# Exploring a minibinder for a Fromanvirus DUF6378 domain-containing protein

Target, the DUF6378 domain-containing protein from Fromanvirus: MTTSTKETTMSESILEEAQRLIHGERNKNYGHPRENFADIAALYSGYLGQPISDIDVANLMILMKIARVKGTGYHRDSFTDIAGYAGCVERIYEEPVPETMLVAGYVAPEQGTT

Starting minibinder: DEEELEEIRFFFVVGRIAVKRLLKKGNTKLLIQVLRQFISSKKFRIYRAKKEGASEEIIKLREEQLKIYEELLKEAEEAEKEKQ

The two are predicted to dock like this:
């Protein structure tokens, strides 16, 4: 997820920008996070030899952004990306799963506790 | 379209490497799970591509790759069944 644009500074919060990106043209171009992360999760699972979920992918991407901030300091787009991945987790857990995905074998993640 | 075709081919190459690694490790249960995820993702992407009017070349490439994964899954399921 890429959020950098020089002309939009100060008009939009990090949270507002992340919300716009994950529901806007990125959604149209790459599809729902379930679809987008499914390929990545399966690749990680094969490489690591252990099950990796679409939720794991989102969390791993967040960790990558945290590592960048630790290494090079604050970059606004790192935090916009972190917020975007958190929003993708929300979409995976809370949006309806299309029947076509269920028939194809998608398994929804376990719900958390309150 | 050529960039998208190259991406589809690239992910298939990497996916086949993941399958090969799991075969080498002998972890048939995880191999089956991974193949089912590849198949599920591919079926959904074919559905989306047809609905959105993607080129026949893109759809055909994905369908060819899906068939290969389905054959590999059948083989993996047979191997796991023989262990039981």
């Amino acid at each position: 997820m890429t959020t950098s644009t020089k002309e939009t500074t100060m008009s939009e919060s990090i949270l507002e920008e992340a919300q716009r990106l994950i529901h806007g043209e990125r959604n149209k171009n790459y599809g729902h996070p379930r679809e987008n992360f499914a390929d990545i999760a399966a690749l990680y699972s094969g490489y690591l030899g252990q099950p990796i979920s679409d939720i794991d992918v989102a969390n791993l991407m967040i960790l990558m952004k945290i590592a960048r901030v630790k290494g090079t300091g604050y970059h606004r787009d790192s935090f916009t990306d972190i917020a975007g991945y958190a929003g993708c987790v929300e979409r995976i857990y809370e949006e309806p799963v299309p029947e076509t995905m269920l028939v194809a074998g998608y398994v929804a993640p376990e719900q958390g506790t309150t | 379209d050529e960039e998208e075709l190259e991406e589809i081919r690239f992910f298939f190459v990497v996916g086949r490497i993941a399958v090969k690694r799991l075969l080498k490790k002998g972890n048939t249960k995880l191999l089956i799970q991974v193949l089912r995820q590849f198949i599920s993702s591919k079926k959904f992407r074919i559905y989306r591509a047809k609905k959105e009017g993607a080129s026949e070349e893109i759809i055909k490439l994905r369908e060819e790759q899906l068939k290969i994964y389905e054959e590999l899954l059948k083989e993996a399921e047979e191997a796991e069944k023989e262990k039981q």

All structures here are models, and all effects on binding are estimates that no experiment has tested.

## 1. What does p.Ser40Val do on the binder's second helix?

The p.Ser40Val replacement is predicted to strengthen binding. Serine rests against target Ala104, whereas valine meets target Tyr106, whose ring plausibly suits a nonpolar neighbor. Binder Ser41 and Arg45 also gain hydrogen bonds to the target backbone, at Glu35 and Tyr30 respectively. This mutant becomes the current lead.

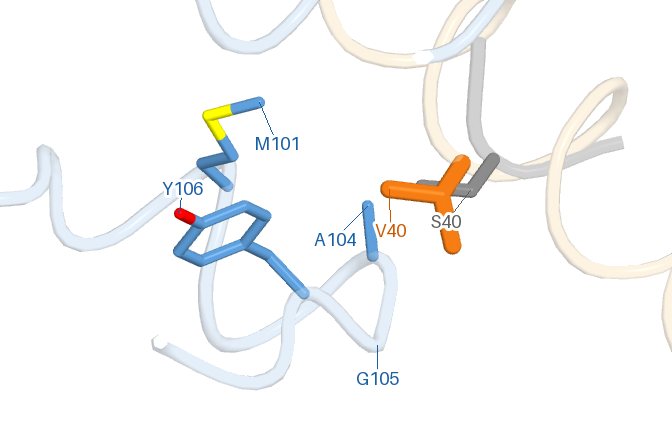
Binder p.Ser40Val, with the old side chain in gray, the new in orange, and target Met101, Ala104, Gly105 and Tyr106 in blue. The close-ups each come from a single predicted structure, whose polar contacts are dashed; the discussion ignores those that don't recur across predictions.

## 2. How does p.Phe38Thr fare on the same helix?

The calculation disfavors p.Phe38Thr, so phenylalanine stays. Its ring covers target Ala42 and Leu43, while threonine only grazes Ala42. The smaller, more polar residue probably leaves this hydrophobic patch poorly filled.

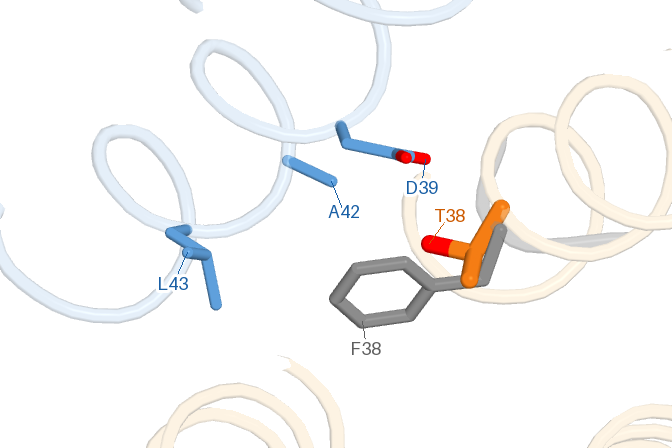
Binder p.Phe38Thr with target Asp39, Ala42 and Leu43.

## 3. What comes of adding a hydroxyl with p.Phe44Tyr?

The p.Phe44Tyr mutant is predicted to be neutral and is not kept. Either ring reaches from the second helix to target Glu35 and Met101, suggesting that the hydroxyl adds little.

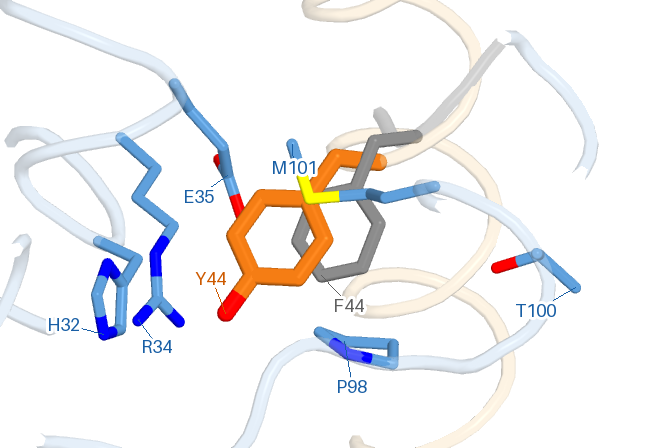
Binder p.Phe44Tyr amid target residues including Arg34, Glu35, Pro98 and Met101.

## 4. What happens when p.Gln37Lys adds a charge?

This second-helix replacement is expected to enhance affinity, and Lys37 joins the current lead. Both glutamine and lysine lie against target Ala42. A positive charge may suit the acidic residues on this face of the target, but no new salt bridge appears to explain the gain.

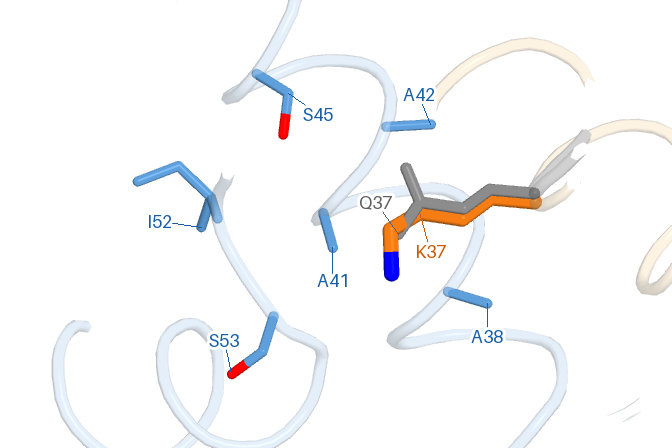
Binder p.Gln37Lys with target residues including Ala38, Ala41 and Ala42.

## 5. What does the larger ring of p.Tyr47Trp do?

Predicted binding is essentially unchanged by p.Tyr47Trp, so tyrosine remains. Farther along the second helix, Tyr47 contacts target Thr100. Tryptophan keeps that contact, hydrogen bonds to the same residue and reaches target Pro98, without any evident benefit.

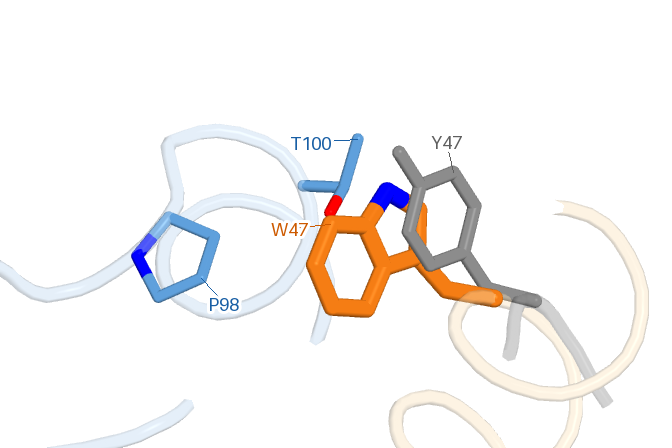
Binder p.Tyr47Trp with target Pro98 and Thr100.

## 6. How does p.Gln33Arg affect the second helix's fit?

The p.Gln33Arg replacement is predicted to diminish binding and is set aside. Arginine settles against target Pro51, which glutamine only brushes, and binder Lys37 gains a salt bridge to target Asp54. However, binder Val40 and Tyr47 lose touch with target Gly105 and Thr100 respectively, which may outweigh those gains.

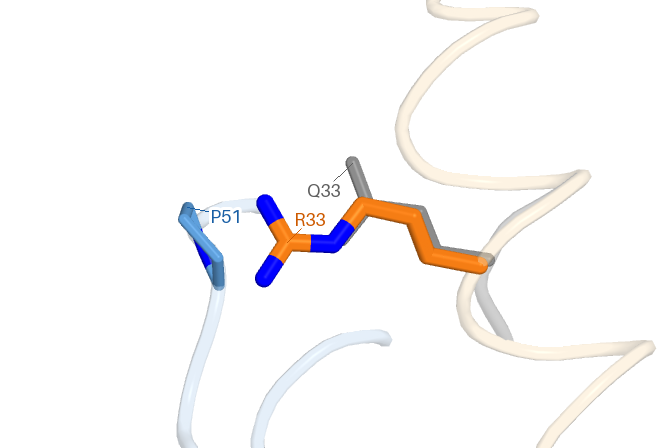
Binder p.Gln33Arg with target Pro51.

## 7. What if p.Val40Ser restores the original residue?

Reverting with p.Val40Ser is expected to reduce affinity. Valine sits against target Gly105 and Tyr106, while serine merely skims target Met101 and Ala104. This agrees with the first mutant and supports a role for nonpolar packing here. Val40 stays.

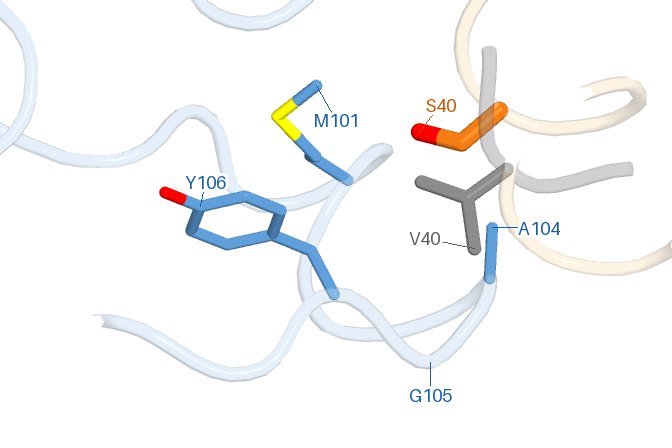
Binder p.Val40Ser with target Met101, Ala104, Gly105 and Tyr106.

## 8. What does p.Ala18Ile do on the first helix?

The calculation favors p.Ala18Ile, which is carried forward. Alanine hardly reaches target Leu43 and Gly46, but isoleucine leans on Leu43, plausibly covering that hydrophobic side chain better. Other contacts shift too: binder Val14 leaves target Leu43, while binder Ser41 closes against target Glu35.

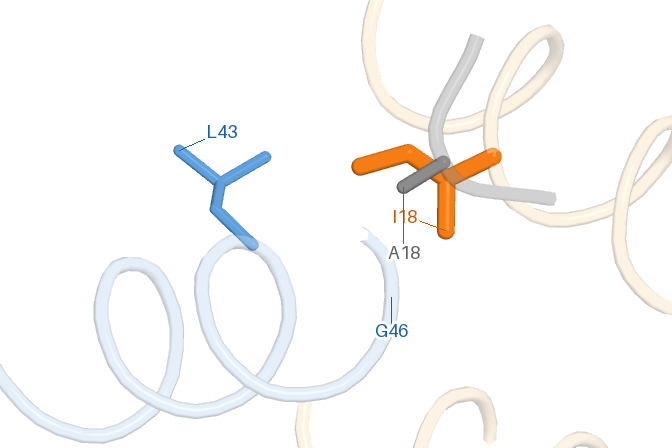
Binder p.Ala18Ile with target Leu43 and Gly46.

## 9. How does p.Tyr47Trp fare alongside Ile18?

Here p.Tyr47Trp is predicted to be deleterious and is dropped. Tyrosine now rests on target Pro98, and tryptophan adds packing and a hydrogen bond with target Thr100. These contacts do not account for the decline.

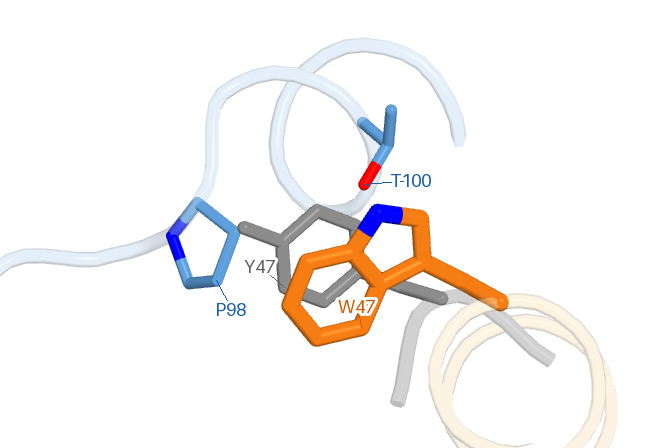
Binder p.Tyr47Trp beside target Pro98 and Thr100.

## 10. What follows the charge reversal p.Arg48Asp?

The p.Arg48Asp mutant is expected to leave affinity about the same, and the current lead keeps arginine. On the second helix, Arg48 forms a salt bridge with target Glu35, whereas aspartate puts a negative charge near it. The contacts would suggest a penalty; perhaps water screens the charges.

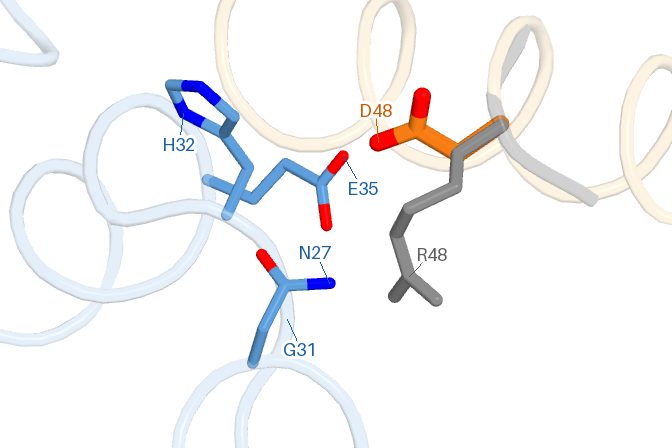
Binder p.Arg48Asp with target Asn27, Gly31, His32 and Glu35.

## 11. What if p.Lys37Phe trades a charge for a ring?

This replacement is predicted to weaken binding sharply, so Lys37 stays. Both side chains contact target Ala41 and Ala42, but binder Ser41, Lys43 and Phe44 lose packing against target Glu35, Met101 and Arg34 respectively. The rigid ring may unseat the helix, and the lost charge may also matter.

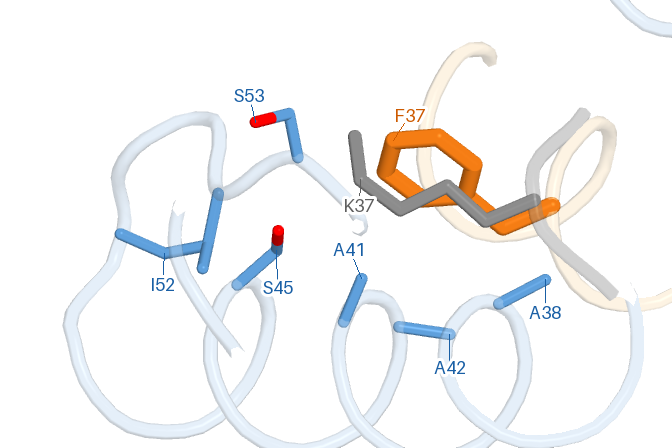
Binder p.Lys37Phe with target residues including Ala38, Ala41 and Ala42.

## 12. How does p.Phe44Asp change things?

The calculation strongly disfavors p.Phe44Asp, and the ring is retained. In the current lead, Phe44 nestles among target Arg34, Glu35, Pro98, Met101 and Tyr106. Aspartate keeps only Glu35, a neighbor of like charge. Lost packing and repulsion probably both contribute.

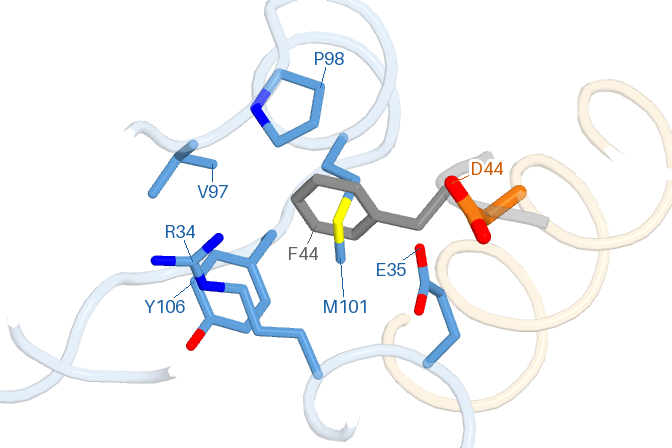
Binder p.Phe44Asp with target Arg34, Glu35, Val97, Pro98, Met101 and Tyr106.

## 13. What is the effect of p.Ser41Tyr?

The p.Ser41Tyr replacement is expected to reduce affinity greatly and is rejected. From the second helix, serine hydrogen bonds to target Asp39 and the backbone of target Glu35. Tyrosine may be too bulky for this spot, although the mutant cannot be placed reliably enough to read its contacts.

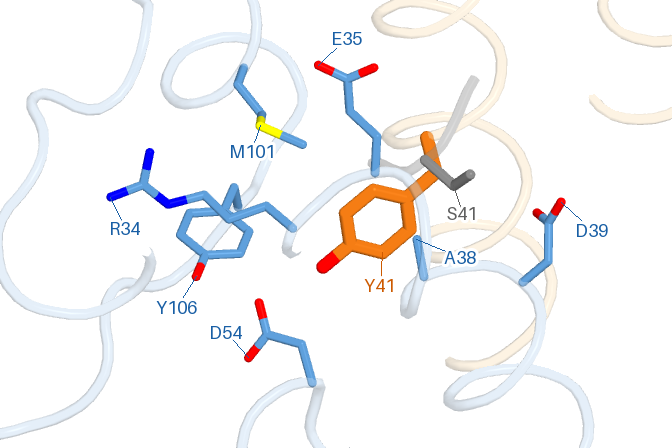
Binder p.Ser41Tyr with target residues including Glu35, Ala38 and Asp39.

## 14. What do p.Arg16Met and p.Gln33Arg do together?

Together, p.Arg16Met and p.Gln33Arg are predicted to boost binding, and both enter the current lead. Position 16, on the binder's first helix, makes no lasting target contact with either side chain. Arg33 lies against target Pro51, as glutamine does, while binder Lys37 gains contact with target Ala38 and a salt bridge to target Asp54.

That bridge also appears in the disfavored sixth mutant, so it is not a sufficient explanation. Because this design differs from that one at both Met16 and Ile18, neither new replacement can take the credit alone.

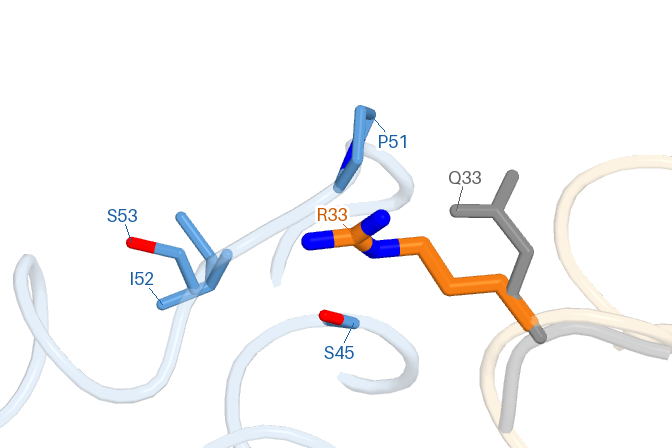
Binder p.Gln33Arg with target Ser45, Pro51, Ile52 and Ser53.

## 15. How does p.Lys43Phe fare on the second helix?

Binding is predicted to weaken with p.Lys43Phe, so lysine remains. Lysine touches target Met101, and phenylalanine reaches both Met101 and target Ala104. The contacts leave the loss unexplained, though a flexible, charged side chain may suit this site better.

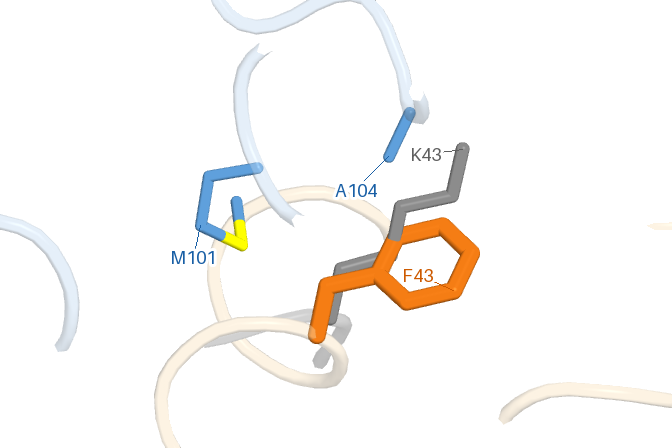
Binder p.Lys43Phe with target Met101 and Ala104.

## 16. What does p.Tyr47Trp do alongside Met16 and Arg33?

In this setting p.Tyr47Trp is disfavored by the calculation, and Tyr47 stays. Both rings rest on target Pro98, so the contacts offer no clear cause. Tryptophan brings no predicted benefit in any background tried.

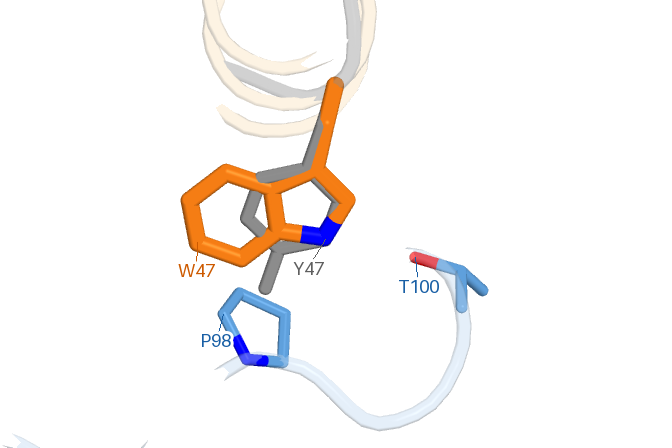
Binder p.Tyr47Trp shown with target Pro98 and Thr100.

## What does this target want from a binder?

The best design carries p.Arg16Met, p.Ala18Ile, p.Gln33Arg, p.Gln37Lys and p.Ser40Val. The calculation favors it over the start by a large margin, and its interface is modeled with confidence.

Final minibinder: DEEELEEIRFFFVVGMIIVKRLLKKGNTKLLIRVLRKFIVSKKFRIYRAKKEGASEEIIKLREEQLKIYEELLKEAEEAEKEKQ

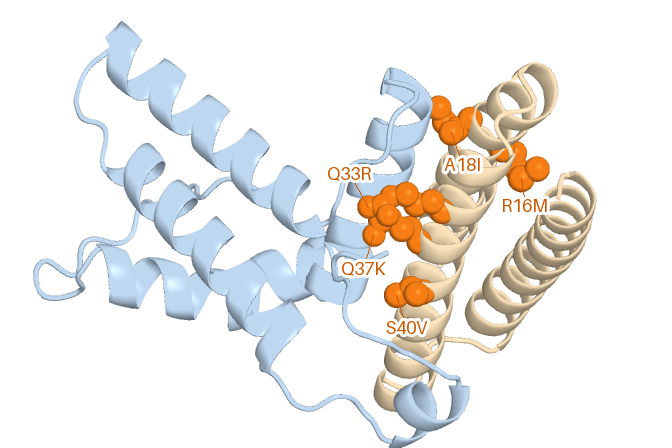
The final complex, with the target in pale blue, the binder in pale orange and side chains that differ from the start as orange spheres.

The predictions favor an interface carried mainly by the binder's second helix. They prefer Phe38 over target Ala42 and Leu43, nonpolar Val40 against target Tyr106, and an aromatic ring at binder position 44 between target Glu35 and Met101. On the first helix they favor the larger hydrophobic Ile18, which meets target Gly46 in the final model.

Among polar residues, they favor small, hydrogen-bonding Ser41 and flexible, positive Lys37, which ends up paired with target Asp54. Binder Arg45 forms modeled salt bridges with target Glu35 and Asp39, although no mutant tests it, while binder Arg48 tolerates a charge reversal.

The strongest predicted penalties come from phenylalanine at binder position 37, tyrosine at 41 and aspartate at 44. The predictions also argue against small polar residues at binder positions 38 and 40, and against Phe43 or Trp47, even when these larger side chains touch more of the target.